Client: What surface does this minibinder cover on its target, a bacterial DUF6876 domain-containing protein?

Target sequence: MKGHKMHLEIQDLSQFTGTQYWYKNSLFPGYTYTDGVKYVATQANAYWLMDAILSHQLIPKVKRELFQQWTLTLTENSAAVLVCDDGNDNVVMQIHIAFTDFPLSEIKMYLTNKVLLLPSEY

Starting binder: NKEAIKEIKKYQYKVLSGKLPSKDDEEKLKKYAKQIGMSDKQLEFYKKNIAHVAQELEKEGLLIQ

Here is the predicted structure of the unmutated complex.
Amino acid sequence: MKGHKMHLEIQDLSQFTGTQYWYKNSLFPGYTYTDGVKYVATQANAYWLMDAILSHQLIPKVKRELFQQWTLTLTENSAAVLVCDDGNDNVVMQIHIAFTDFPLSEIKMYLTNKVLLLPSEY
Amino acid sequence: NKEAIKEIKKYQYKVLSGKLPSKDDEEKLKKYAKQIGMSDKQLEFYKKNIAHVAQELEKEGLLIQ
Repeated sequence: MKGHKMHLEIQDLSQFTGTQYWYKNSLFPGYTYTDGVKYVATQANAYWLMDAILSHQLIPKVKRELFQQWTLTLTENSAAVLVCDDGNDNVVMQIHIAFTDFPLSEIKMYLTNKVLLLPSEY
Repeated sequence: NKEAIKEIKKYQYKVLSGKLPSKDDEEKLKKYAKQIGMSDKQLEFYKKNIAHVAQELEKEGLLIQ
């Protein structure tokens, strides 16, 4: 699976309306992620995105937000911006990503109750 | 992979305390990151993430002691 870049289409995400399993993150074991997030991570080779989100929970102003919306948006030259907001358009953190081969121009994930999930699973 | 995760977290702790990783720290990080399946690109991104976290903590006076 590594090195294989599958088509990840936006409509593939809508199938995830809840989760059967909660998976632990190896480096940040206080957090889990859903079937939908696992699907994105495996299909888009995007475990790095989960690691980015979870590593920034070490920052108190991020960690204390009870509901976090994380948006990855592709920009010019294979770069991207990863933004955390509180769900009310208040930006908490912004991260520049110099290079990514992520296959969608945008993806959103929610972090709440220490669970990383897709909006469709919320 | 328990030992690999422990060693990666030592690197993390050092950076989050505001210290510069040594050459030995970097070599160990590369070894153990590879052991848990991180590619070179994933490792480069992880290092940049942790450095950014340290920078944000420093701005708030919250570096780990």

Consultant: It covers a helix and its flanking loops, a largely hydrophobic patch with some polar side chains, mainly using its own third helix. All structures here, and all effects on binding, are computed rather than measured. Each round edits the baseline, the best design so far.

Client: If you tried Val53Leu in the binder, what would you anticipate for binding?

Consultant: A large predicted decline. Val53, in helix 3, nestles against the target's Ser55, His56, Leu58 and Ile59. With leucine, no reliable binding arrangement emerges, suggesting there is little room for an extra carbon.

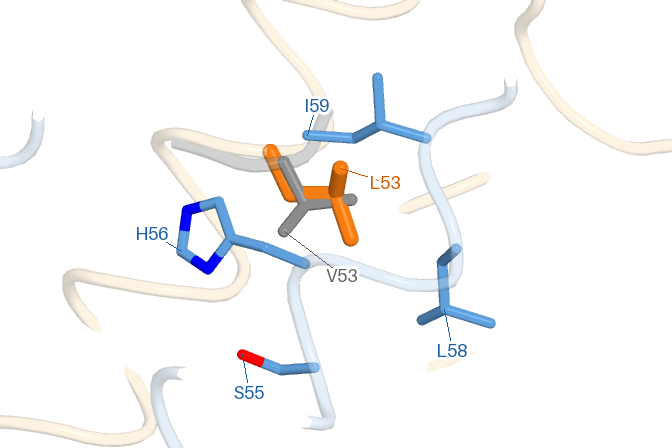
Val53Leu overlaid on the baseline pose, with the old side chain gray, the new one orange, and target Ser55, His56, Leu58 and Ile59 blue. These views use one predicted model apiece and draw its polar contacts as dashes; the text follows the consensus of the predictions, so the two can differ.

Client: Could Glu56Lys weaken the interaction?

Consultant: Yes, severe weakening is predicted. Glu56, in helix 3, lies against the target's Ile59 and Met93, whereas lysine leaves the binder's placement uncertain. Positive charge may be unwelcome near the target's Lys61.

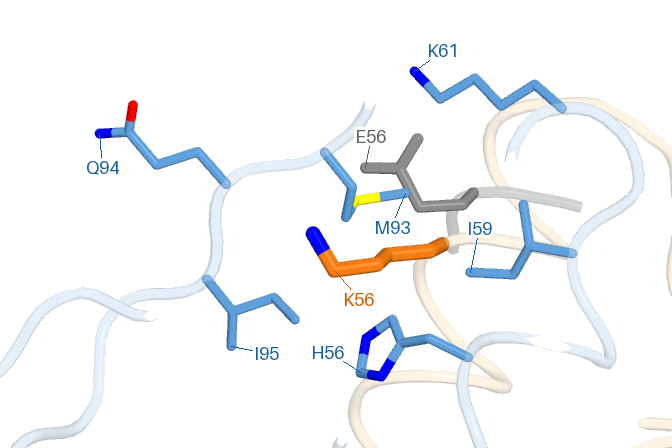
Glu56Lys with target residues including Ile59, Lys61 and Met93.

Client: Is binding lost with Ile50Gln?

Consultant: Yes, predicted binding declines. Both side chains merely graze the target's Ser55 from helix 3, so the contacts don't explain it.

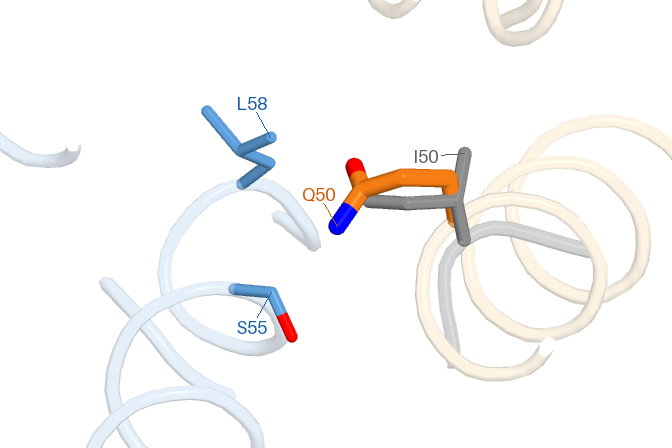
Ile50Gln with target Ser55 and Leu58.

Client: What would you expect from Phe45Asp?

Consultant: An improvement in predicted binding, so it enters the baseline. Phe45, in helix 3, rests on the target's Trp48 and Ala52, while the small, charged aspartate only brushes Trp48. Elsewhere, binder Met38 gains contact with target Leu27. These shifts don't clearly account for the benefit.

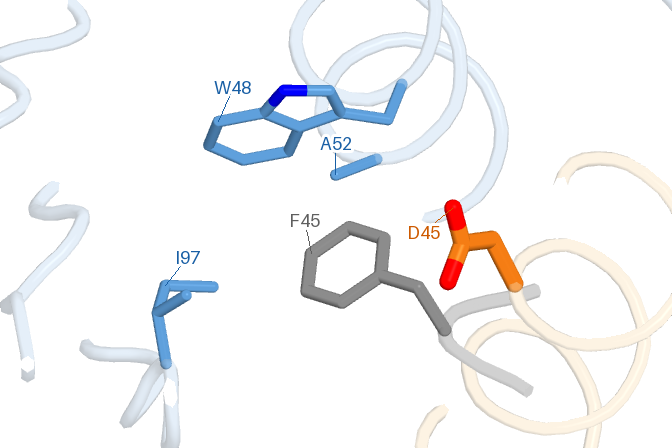
Phe45Asp with target Trp48, Ala52 and Ile97.

Client: Could Tyr46Val weaken the interaction?

Consultant: Yes, sharply, in the prediction. This helix 3 position keeps its contact with target Leu27, and binder Asp45 and Val53 even gain contacts. Perhaps valine cannot cover that leucine as a broad aromatic ring does.

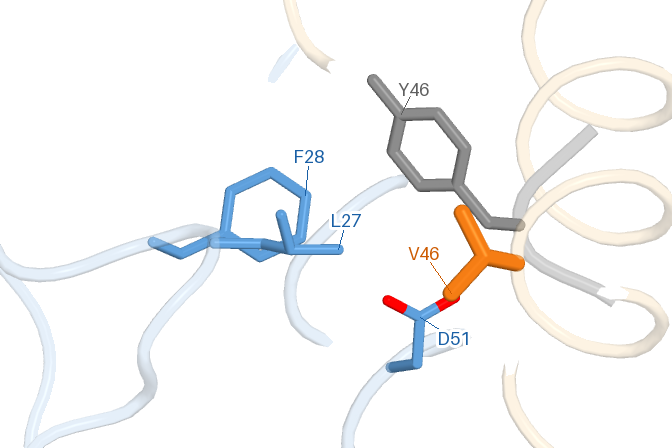
Tyr46Val with target Leu27, Phe28 and Asp51.

Client: Is binding lost with Asn49Glu?

Consultant: Yes, modelled binding falls steeply. Asn49, in helix 3, fits against the target's Ala52 and Ser55, and glutamate yields no dependable complex. Its length may be the trouble, possibly compounded by negative charge near target Asp51.

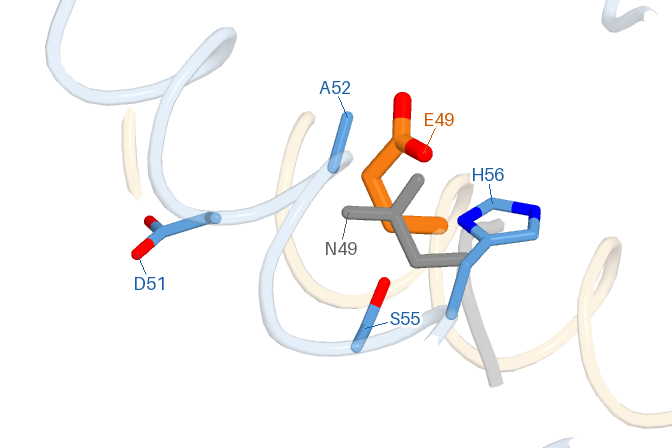
Asn49Glu with target Asp51, Ala52, Ser55 and His56.

Client: What outcome would you anticipate for Tyr46Asp?

Consultant: A large computed decline. Aspartate hardly reaches target Leu27, where tyrosine rests, although binder Val53 adds contact with target Ser55. As with valine, the likely problem is losing a large ring beside a hydrophobic loop.

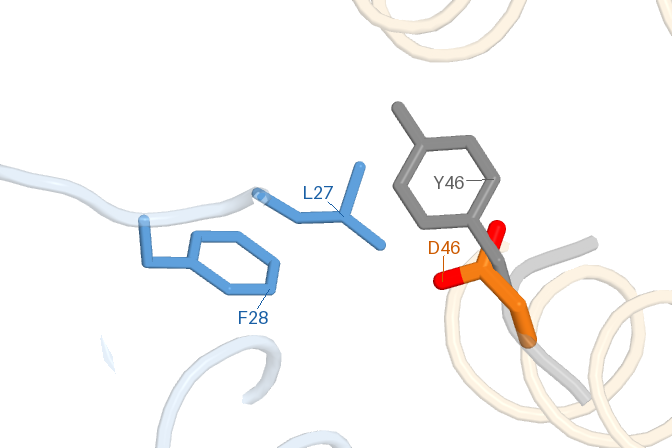
Tyr46Asp with target Leu27 and Phe28.

Client: Might Asn49Leu weaken binding?

Consultant: Yes, it is expected to weaken it greatly. Asparagine's fit against target Ala52 and Ser55 gives way to an uncertain docking. Since charged and hydrophobic replacements both suffer, this spot seems to prefer something compact, neutral and polar.

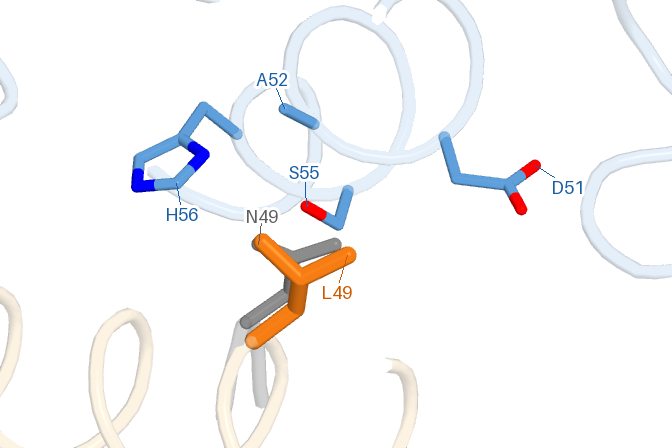
Asn49Leu with target Asp51, Ala52, Ser55 and His56.

Client: Does Gln12Asn cost any binding?

Consultant: Yes, predicted binding declines. Gln12, in helix 1, skims the target's Phe28 and Leu58. Asparagine, one carbon shorter, makes no lasting contact, and binder Lys9 loses its hydrogen bond to the backbone of target Leu27. Reach appears to matter here.

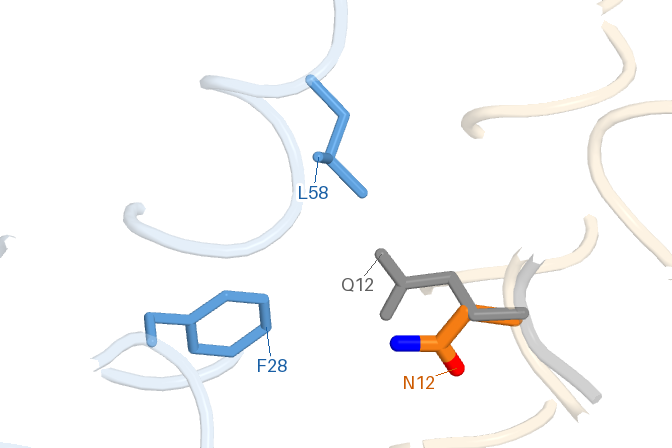
Gln12Asn with target Phe28 and Leu58.

Client: What would you expect if you tried Leu57Val?

Consultant: A decline in modelled binding. Leu57, in helix 3, lightly spans the target's Leu58, Ile59 and Pro60. Valine settles on Ile59, and binder Gln12 and Glu60 gain contacts, so the interface offers no clear explanation. Valine's poorer fit in helices may contribute.

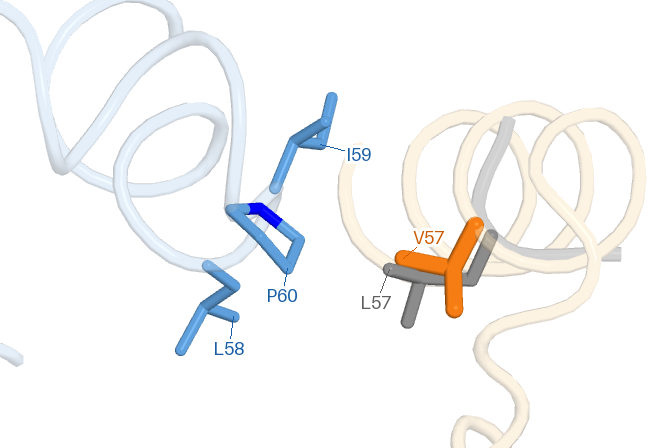
Leu57Val with target Leu58, Ile59 and Pro60.

Client: Could Leu16Tyr weaken the interaction?

Consultant: Yes, a large loss is predicted. From helix 1, tyrosine presses on target Leu58, which leucine only brushes. Several helix 3 contacts are added, but binder Met38 leaves target Leu27. The bulky ring may shift how the binder sits.

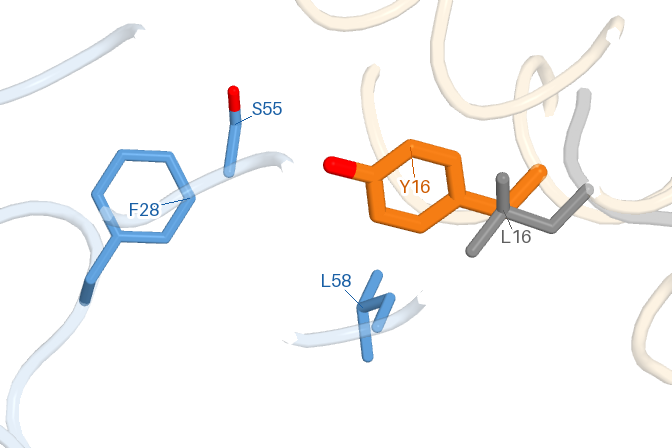
Leu16Tyr with target Phe28, Ser55 and Leu58.

Client: Is binding lost with Glu56Arg?

Consultant: Yes, computed binding drops sharply. Glutamate's contacts with target Ile59 and Met93 give way to a complex too uncertain to interpret. This echoes lysine: a long side chain apparently isn't enough when the charge is reversed.

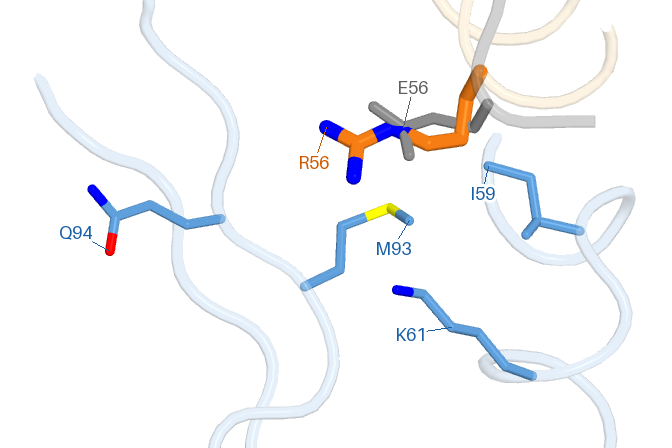
Glu56Arg with target Ile59, Lys61, Met93 and Gln94.

Client: And what would you anticipate from Glu56Pro?

Consultant: A steep predicted decline, with no trustworthy placement against target Ile59 and Met93. Proline removes glutamate's reach and charge, and, lacking a backbone amide hydrogen, probably disrupts helix 3 too.

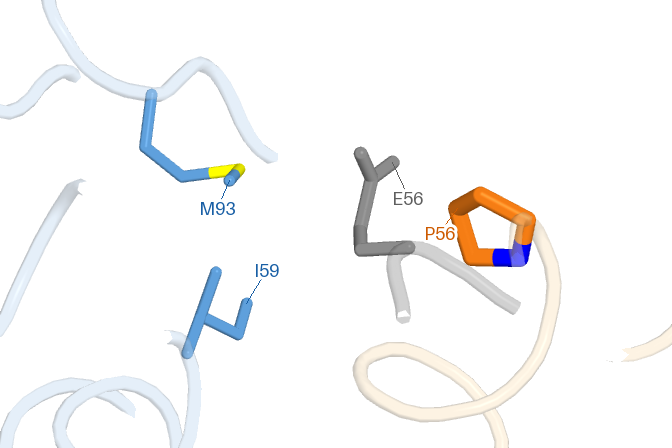
Glu56Pro overlaid on the baseline pose, with target Ile59 and Met93.

Client: Could Gln35Glu weaken binding?

Consultant: Yes, it is predicted to. Neither side chain at this helix 2 position keeps in touch with the target, so the contacts leave the loss unexplained.

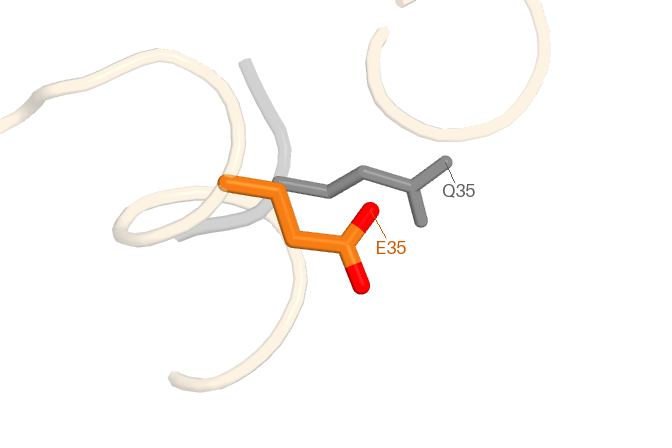
Gln35Glu, with no target residue near enough to draw.

Client: Does binding suffer with Glu60Phe?

Consultant: Yes, heavily, as modelled. Glu60, in helix 3, forms a salt bridge with target Lys61. Phenylalanine finds no steady partner, so the edit probably trades a useful charge pair for an exposed hydrophobic ring.

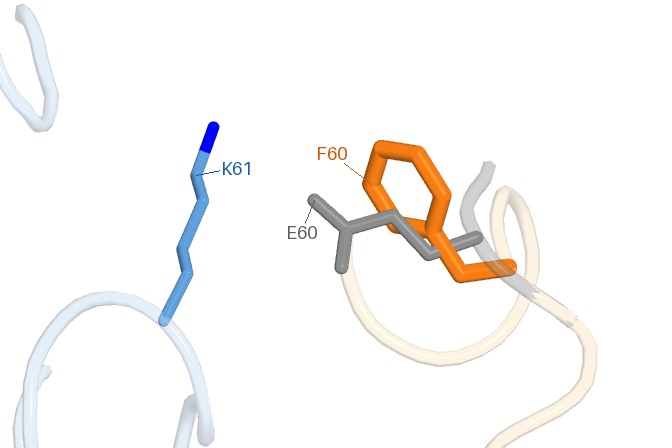
Glu60Phe with target Lys61.

Client: If you tried Gln42Arg, what would you expect?

Consultant: Improved predicted binding, and it joins the baseline. Gln42, in helix 3, has no consistent target contact. Arginine lies along target Leu27 and forms a salt bridge with target Asp51, plausibly putting both its hydrocarbon stem and its positive tip to use. Binder Gln12 and Tyr46 also gain packing against target Leu58 and Phe28, respectively.

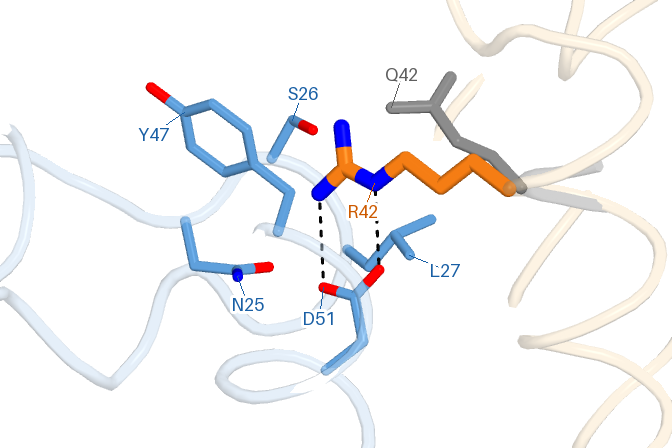
Gln42Arg with target residues including Ser26, Leu27 and Asp51.

Client: Could Met38Val weaken the interaction?

Consultant: Unlikely; it is predicted to strengthen it, and is carried forward. This binder loop position keeps its contact with target Leu27, while binder Ile5 gains one with target Pro29. The shorter, less flexible valine may let the surfaces settle closer.

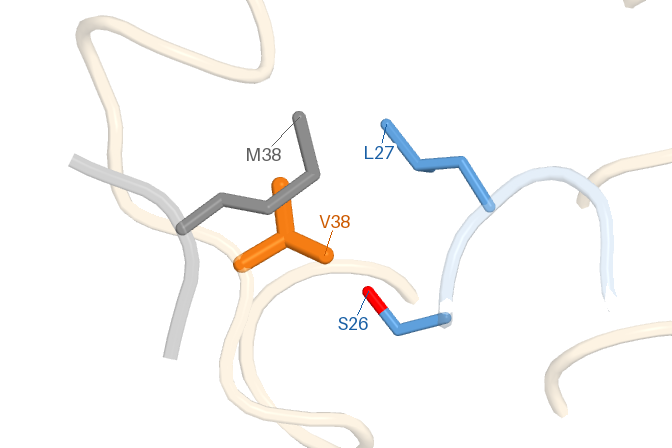
Met38Val with target Ser26 and Leu27.

Client: Is binding lost with the reversal Asp45Phe?

Consultant: No, predicted binding is about the same, and the baseline keeps aspartate. Phenylalanine restores fuller contact with target Trp48, and binder Ile8, Ile36 and Arg42 gain contacts. However, Arg42 stops resting on target Leu27, and binder Asn49 leaves target Ser55. These changes may cancel, and aspartate's earlier advantage seems to depend on the surrounding sequence.

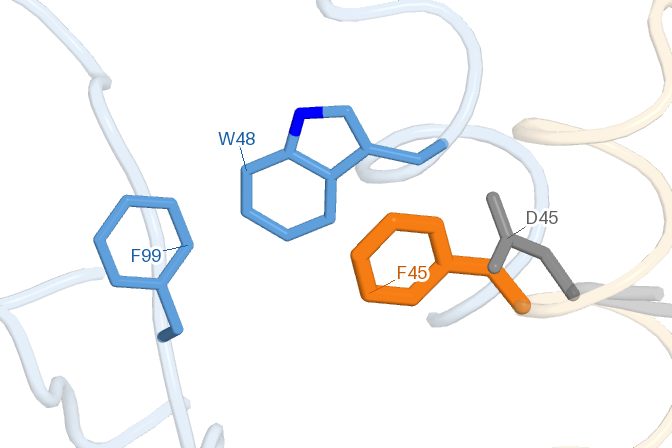
Asp45Phe with target Trp48 and Phe99.

Client: Which design comes out best overall?

Consultant: The one carrying Phe45Asp, Gln42Arg and Met38Val, which is predicted to bind far better than the start.

Its sequence: NKEAIKEIKKYQYKVLSGKLPSKDDEEKLKKYAKQIGVSDKRLEDYKKNIAHVAQELEKEGLLIQ

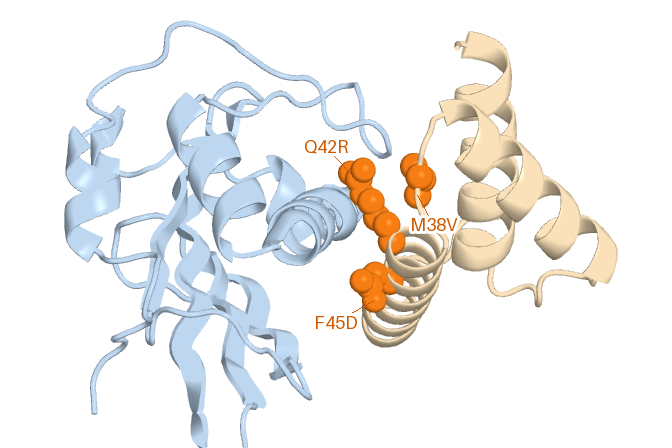
The final complex, with the target pale blue, the binder pale orange, and the changed side chains Val38, Arg42 and Asp45 as orange spheres.

Client: So what does this target want from a binder?

Consultant: The predictions favor a closely fitted helix 3 with a charge pair near each end: binder Arg42 with target Asp51, and binder Glu60 with target Lys61. Between them, they favor an aromatic Tyr46 over target Leu27 and Phe28, a compact polar Asn49 against target Ala52 and Ser55, a small hydrophobic Val53 by target His56 and Ile59, and Glu56 along target Ile59 and Met93.

Around that core, they favor a compact hydrophobic Val38 on target Leu27, with the reach of Gln12 and the moderate bulk of Leu16 at target Leu58. Binder position 45 accepts aspartate or phenylalanine in the final setting.

They argue against extra bulk at binder positions 16, 49 and 53, shorter side chains at 12, 46 and 57, positive charge or proline at 56, and giving up the salt bridge at 60. Even binder Ile50 and Gln35, with little or no target contact, fare better than the replacements tried.